Interviewer: The target is an MpsC domain-containing protein of a Na+-translocating membrane potential-generating system from Pleurocapsales, possibly just one domain: MNKKVIRTKEIENLLSQKIRDAYQDRLEHKLDKVSYKLFDHTLVVMLEGITTSPEKVLRNNDRIYLANQVREVIDNVMQSQIQEIIEEVFDIKVVDFLSDTTIDNNLTGAIAIFEFKPNSI

The starting nanobody, numbered sequentially along its chain, is: QVQLVESGGGLVQPGGSLRLSCAASRSFSPFQTDGWYRQAPGKERESVASHVTPNYTEYADSVKGRFTISRDNAKNTVYLQMNSLKPEDTAVYYCTTVDYGTDEESWGQGTQVTVSS

Predicted complex (target, then binder):
Amino acid sequence: MNKKVIRTKEIENLLSQKIRDAYQDRLEHKLDKVSYKLFDHTLVVMLEGITTSPEKVLRNNDRIYLANQVREVIDNVMQSQIQEIIEEVFDIKVVDFLSDTTIDNNLTGAIAIFEFKPNSI
Amino acid sequence: QVQLVESGGGLVQPGGSLRLSCAASRSFSPFQTDGWYRQAPGKERESVASHVTPNYTEYADSVKGRFTISRDNAKNTVYLQMNSLKPEDTAVYYCTTVDYGTDEESWGQGTQVTVSS
């Protein structure tokens, strides 16, 4: 076996394509990086570069409270989109989805917990 | 460790068809990719067709429109339907799987496909 099978990277490329498209379509924003880790029935997603240009304008002009309100709306909308994308790509229901954003680190972290079904033998 | 056994290879004339089967020793998980690679003598192994996930497939450009990958989860079997075969499709075809969470990969021993006039 001379080369690693690249199919796991293809799963992440597919997820990234759809998530980046969602940020572009909804926010006209380009993410810096999206990273993934699956363990058991849990997918961790890390999105880097989530602060949008309007948010930067607000923060740079000392409108921090307004910028935070904008962030809360963005996170709520994008959480729904990311969950739908994950469910679509894996074809498994996500029973819990948790996310939060650390603005100082320009990072959104998300955890998708997949519905576990006993083996359908 | 999943075991994979390919079958369905053989000799066929150009323009003919073959269907390859890959029987797995246990059920495919939804986090598991599967697919087909091929290797012709003296050439590097190349990806032919794969399920990236159960709902998403990829094909090499050289086989698009001619080959179809499918899966029967009840039989733990992956298929490759090969139509309009060309001499350049001659190779040993390998079934593979990779588990996304663990990066465990499995390969069959391969089945020979020969397309000649």

How does it sit?

Designer: Every structure and outcome here is a model's prediction, untested by experiment. The nanobody's Phe31, in CDR1, rests against target Leu38, Phe90, Ile92 and Phe114. CDR2 reaches target Glu10, Lys18 and Val89, while CDR3 lies along the helix carrying target Arg7 and Ile11. This design is our first reference.

Interviewer: Take E58R with V98L. Glu58 in CDR2 sits near target Glu10, and Val98 in CDR3 touches target Val5 and Thr8. Is the pair affinity-enhancing, affinity-reducing or neutral?

Designer: Predicted affinity-enhancing, so this becomes the reference. Arg58 forms a salt bridge with Glu10, and Leu98 leans on target Arg7. Turning repulsion into attraction plausibly helps, though neither edit is isolated.

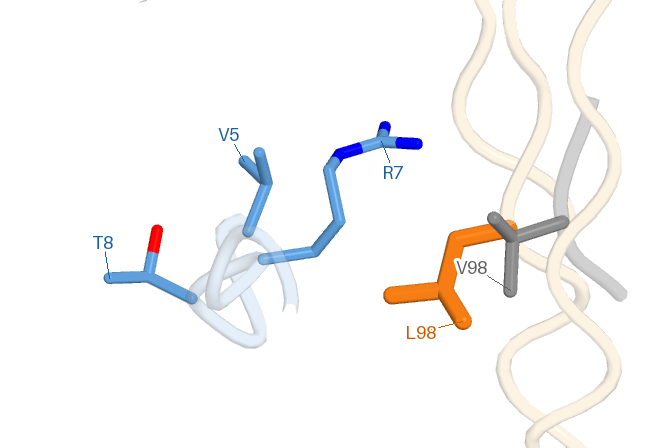
V98L near target Val5, Arg7 and Thr8, with the old side chain gray, the new one orange and target residues blue. These views use one predicted model apiece and draw its polar contacts as dashes; the text goes by what most predictions agree on, which may be fewer bonds.

Interviewer: Val52 contacts target Glu10 and Ile11, and Thr96 hydrogen-bonds to target Arg7. Would V52Y with T96Y be worth keeping?

Designer: No, predicted binding declines sharply, and no reliable pose emerges. The rings may be too bulky here.

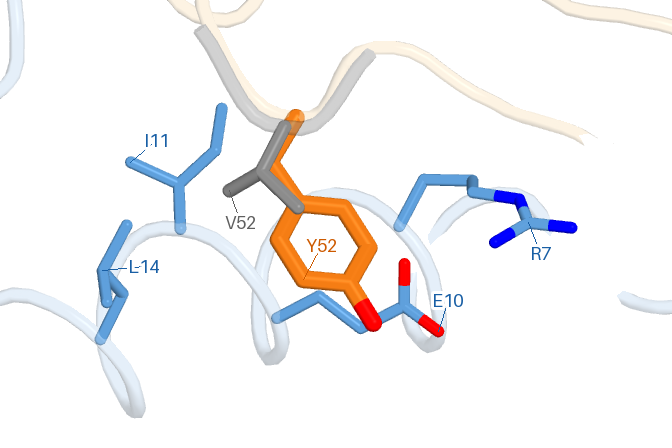
V52Y with target Arg7, Glu10, Ile11 and Leu14.

Interviewer: Thr33 hydrogen-bonds to target Arg7 and touches Ile11, as Val52 also does. True or false: T33Y with V52I costs binding.

Designer: False; it gains predicted binding and becomes the reference. Tyr33 lies against Arg7, and Ile52 keeps valine's partners. The nanobody's Gly101 gains a backbone bond to target Asp40 and its Asp103 a salt bridge to target Lys4, although Tyr100 lets go of target Glu12. The larger side chains may fill the interface better.

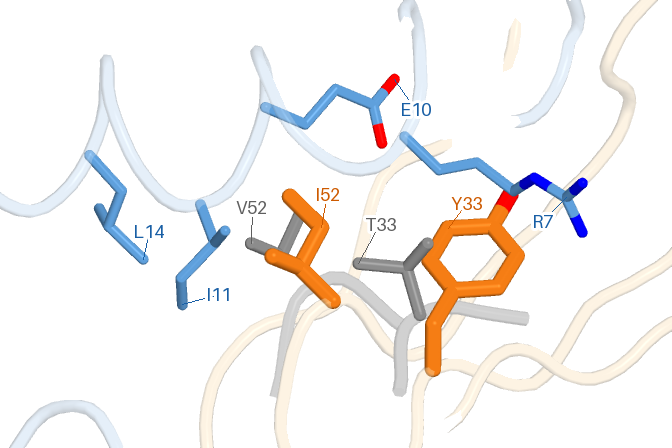
V52I and T33Y with target Arg7, Glu10, Ile11 and Leu14.

Interviewer: Phe31 occupies the hydrophobic patch around target Phe90, and Tyr100 touches target Ile11. What would you expect from F31P with Y100H?

Designer: Expect much weaker binding, with no trustworthy placement. Proline cannot cover what phenylalanine does, and histidine is more polar than tyrosine; either could be responsible.

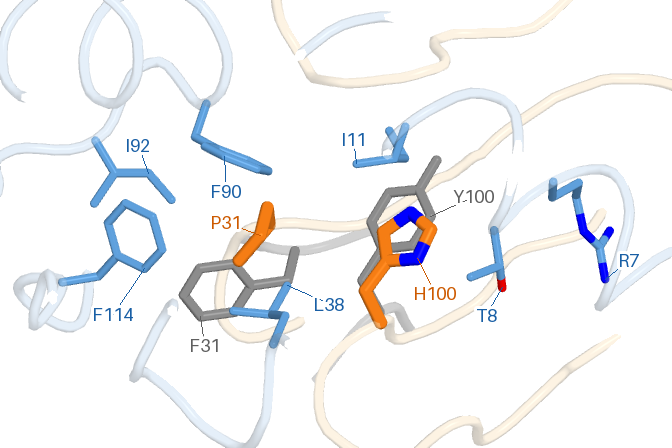
F31P and Y100H with target Ile11, Leu38, Phe90 and neighbors.

Interviewer: Suppose I52K, N55S, Y56F and Y100V are introduced. Ile52 and Tyr100 touch target Ile11, Asn55 bonds to target Glu88's backbone, and Tyr56 hydrogen-bonds to target Lys18 and Glu88. What happens?

Designer: Predicted binding weakens greatly, and the pose is uncertain. Phenylalanine lacks the bonding hydroxyl, and lysine brings charge beside Ile11, but the blame cannot be divided.

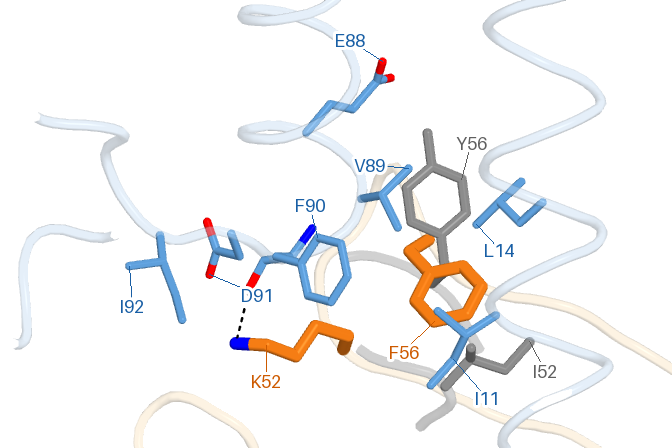
Y56F and I52K with target Ile11, Leu14, Glu88 and neighbors.

Interviewer: Tyr33 rests on target Arg7, and Ser50 grazes target Glu10. How would you classify Y33L with S50D?

Designer: Affinity-reducing, by prediction. Leu33 still contacts Arg7 and Asp50 only brushes it, while the nanobody's Glu105 loses its salt bridge there. A ring may suit arginine's flat end better, or Asp50 may sit badly near Glu10.

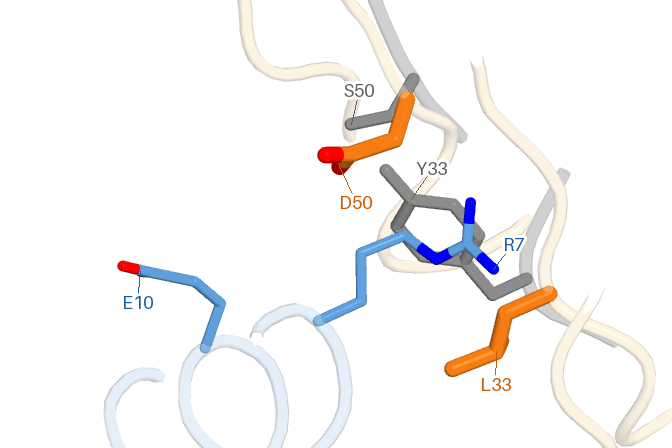
Y33L and S50D with target Arg7 and Glu10.

Interviewer: Glu105 in CDR3 touches target Lys4 and forms a salt bridge with target Arg7. Is E105D worth adopting?

Designer: Yes, predicted binding improves, making this the reference. Asp105 keeps the bridge, and the nanobody's Thr97 backbone and Trp107 now engage Arg7 too. The shorter acid may draw that arginine closer.

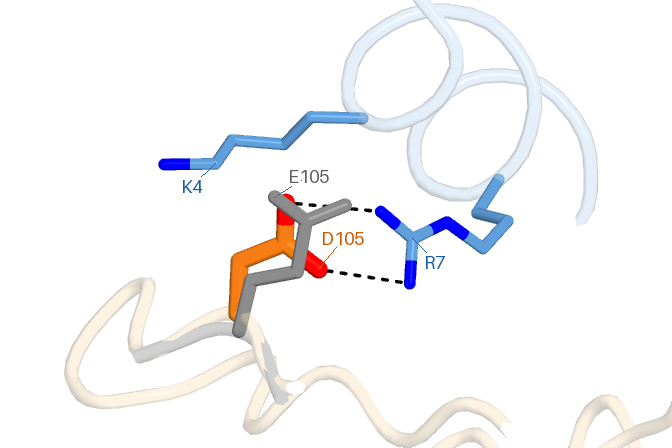
E105D with target Lys4 and Arg7.

Interviewer: Pro54 grazes target Phe90, Tyr56 bonds to target Lys18 and Glu88, Tyr100 touches target Ile11, and Gly101 pairs with target Asp40's backbone. True or false: P54A, Y56S, Y100Q and G101T together cost binding.

Designer: True, much predicted binding is lost, and no dependable pose remains. Removing both rings probably sacrifices packing, though the other edits may contribute.

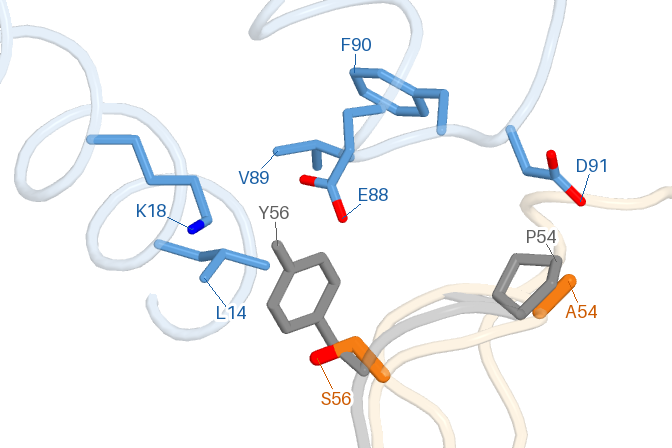
Y56S and P54A laid onto the earlier pose, with target Lys18, Glu88, Phe90 and neighbors.

Interviewer: Asn55 bonds to target Glu88's backbone and touches Asp91. Asp103 holds target Lys4 by a salt bridge and a backbone bond. What do you expect from N55R with D103H?

Designer: Expect roughly unchanged binding, so the reference stays. Arg55 gains a salt bridge to Asp91 but drops the Glu88 bond. His103 keeps only the backbone bond, and Gly101 releases target Asp40. Gains and losses might cancel.

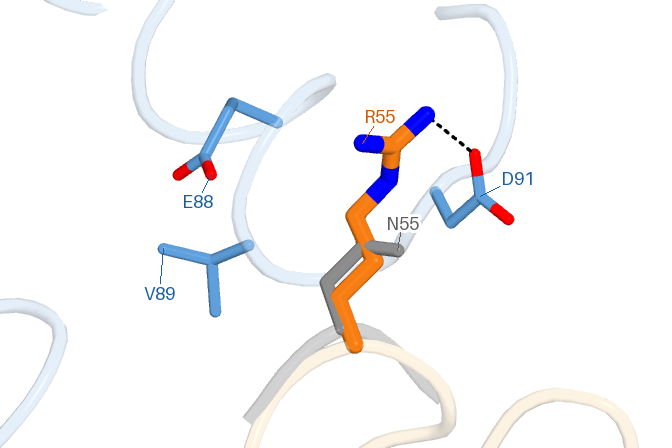
N55R with target Glu88, Val89 and Asp91.

Interviewer: Suppose D103H comes alone, replacing that acid beside target Lys4?

Designer: Probably little change in predicted binding, and it isn't adopted. The same Lys4 bridge and Asp40 bond disappear, so they seem dispensable. That also suggests N55R adds little by itself.

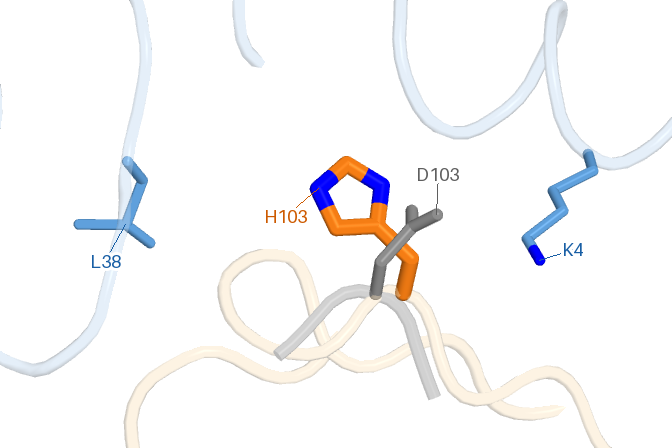
D103H with target Lys4 and Leu38.

Interviewer: Pro54 skims target Phe90, while Tyr56 lies across target Leu14, Lys18, Glu88 and Val89. Which class fits P54M with Y56I?

Designer: Predicted affinity-reducing. Met54 finds no lasting partner, Ile56 retains only Leu14, and Asn55 loses its Glu88 bond. Isoleucine probably cannot replace tyrosine's combination of broad packing and hydrogen bonding.

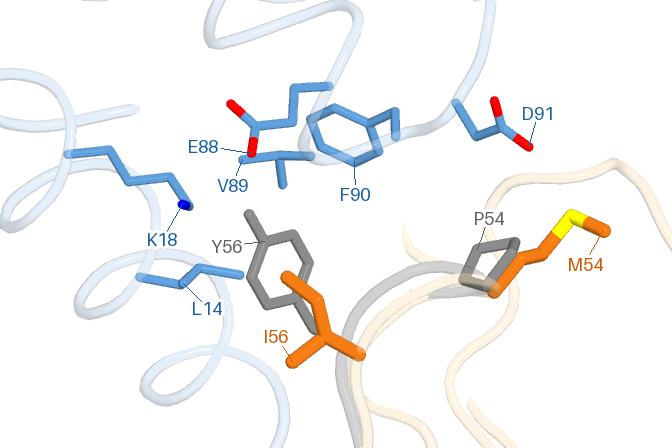
Y56I and P54M with target Leu14, Lys18, Glu88, Phe90 and neighbors.

Interviewer: Tyr56 has those same partners, and Asp105 pairs with target Arg7. Would you keep Y56R with D105G?

Designer: No, predicted binding falls steeply, without a credible pose. Arginine could be repelled by target Lys18, and glycine offers Arg7 no charge.

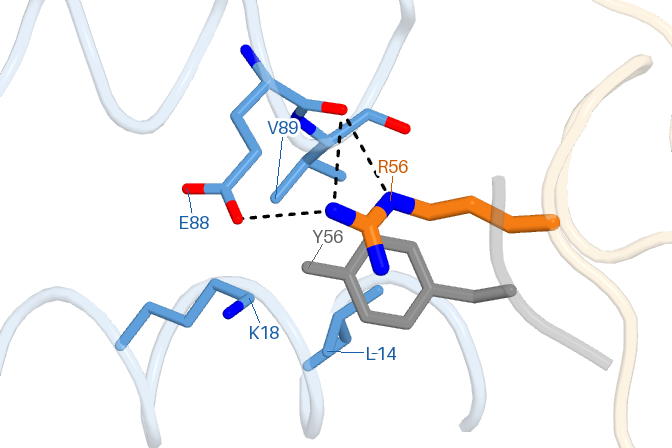
Y56R with target Leu14, Lys18, Glu88 and Val89.

Interviewer: Tyr33 leans on target Arg7, and Arg58 pairs with target Glu10. True or false: Y33S with R58S costs binding.

Designer: True, the predicted loss is large. The serines hydrogen-bond to those same partners, but the salt bridges from Arg58 and Asp105 vanish, and Phe31 leaves target Phe90. Small polar groups apparently cannot substitute for ring and charge.

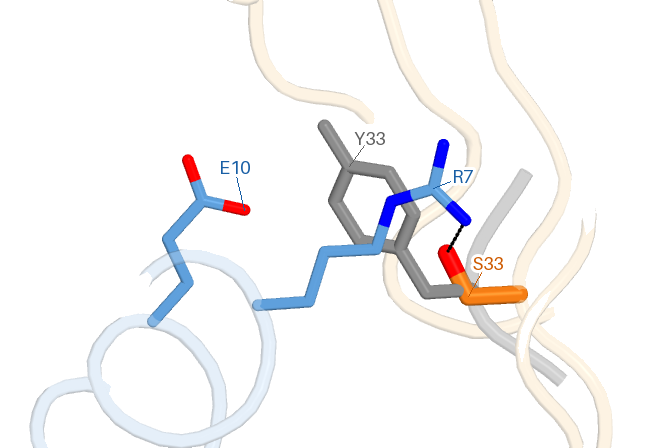
Y33S with target Arg7 and Glu10.

Interviewer: Ser29 and Gln32 in CDR1 have no steady contact, Asn55 touches target Glu88 and Asp91, and Asp103 holds target Lys4. What would you expect from S29T, Q32D, N55R and D103H?

Designer: Expect stronger binding; this becomes the reference. Arg55 bridges to Asp91, His103 barely reaches the target, and Tyr33 gains target Ile11 and a hydrogen bond to Glu10. Since N55R with D103H is neutral, the CDR1 edits seem to matter. Neither makes steady contact, so they may act through loop shape.

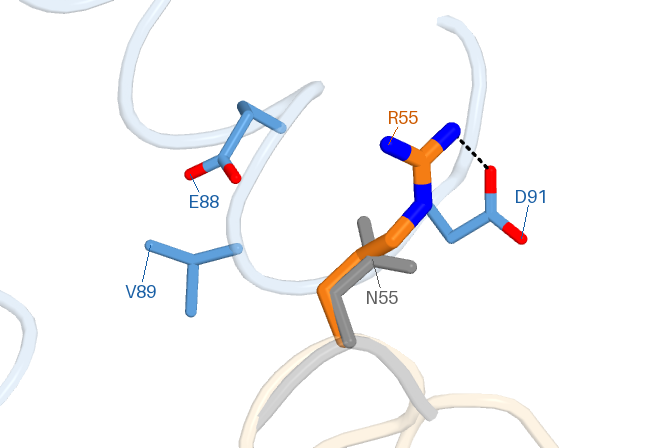
N55R with target Glu88, Val89 and Asp91.

Interviewer: Phe31 nestles among target Leu38, Phe90, Ile92 and Phe114. Suppose F31L is introduced?

Designer: Predicted binding weakens greatly. Leu31 reaches target Pro118 but loses Phe114, and Tyr33 slips off target Glu10 and Ile11. This lone edit suggests the patch needs a ring's shape as well as hydrophobicity.

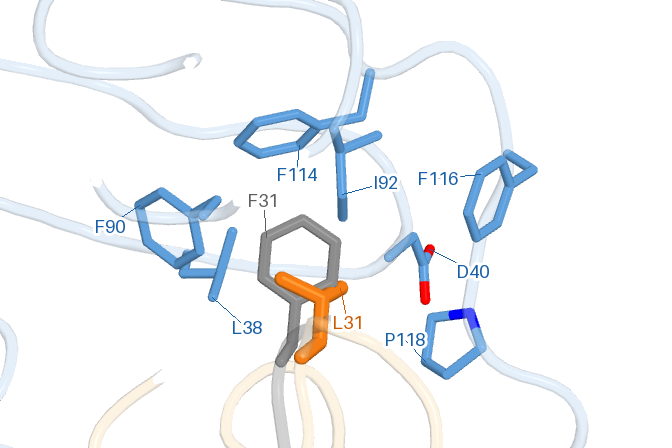
F31L with target Leu38, Phe90, Ile92, Phe114, Pro118 and neighbors.

Interviewer: With Phe31 in that patch and Tyr33 on target Arg7, Glu10 and Ile11, how do you classify F31Y with Y33S?

Designer: Strongly affinity-reducing in the prediction. Tyr31 keeps the patch and hydrogen-bonds to target His41, but Ser33 merely grazes Ile11. Losing Tyr33's ring is a plausible cause, although the new hydroxyl may also hurt.

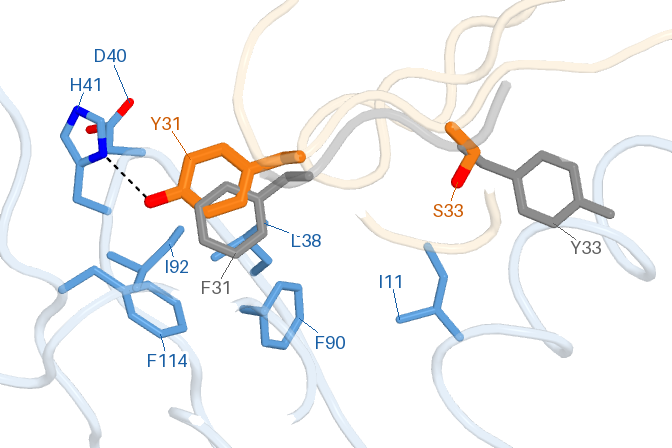
F31Y and Y33S with target Ile11, His41, Phe90, Phe114 and neighbors.

Interviewer: Thr29 has no steady partner, Pro54 touches target Phe90 and Asp91, Leu98 contacts target Lys4 and Arg7, and Glu104 grazes Lys4. Are T29D, P54N, L98I and E104K together worth keeping?

Designer: No, predicted binding declines and the pose shifts. Asp29 and Asn54 make only glancing contacts, Ile98 moves toward target Lys3, and Tyr33 loses target Glu10 and Ile11. Lys104 has no steady partner and may be repelled by this basic helix end.

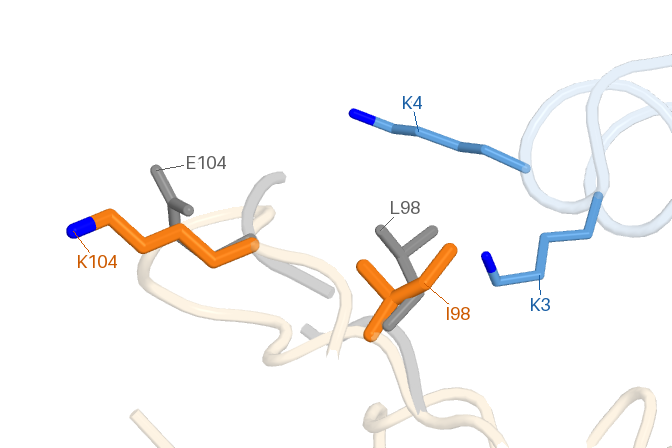
L98I and E104K with target Lys3 and Lys4, the old binder laid onto the new pose.

Interviewer: Which design comes out best?

Designer: The one carrying S29T, Q32D, T33Y, V52I, N55R, E58R, V98L, D103H and E105D. It has a confidently modelled interface and far better predicted binding than the start: QVQLVESGGGLVQPGGSLRLSCAASRSFTPFDYDGWYRQAPGKERESVASHITPRYTRYADSVKGRFTISRDNAKNTVYLQMNSLKPEDTAVYYCTTLDYGTHEDSWGQGTQVTVSS

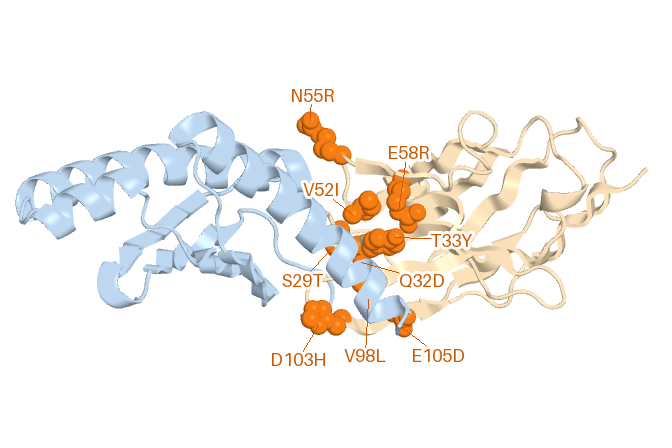
The final complex, target pale blue and nanobody pale orange, with side chains that differ from the start as orange spheres.

Interviewer: What does this target want from a binder?

Designer: The predictions favor phenylalanine at 31 in the target's Leu38, Phe90, Ile92 and Phe114 patch, and tyrosine at 33 across target Arg7, Glu10 and Ile11. They favor Tyr56 by target Lys18 and Glu88, Tyr100 over target Ile11, and a compact hydrophobic side chain at 52, though these are only changed alongside other edits. Charges should complement the target, with arginine at 58 facing Glu10 and a short acid at 105 facing Arg7, while position 103 seems tolerant. The predictions argue against shrinking the aromatic residues, putting a ring or charge at 52, or assuming that every added salt bridge helps.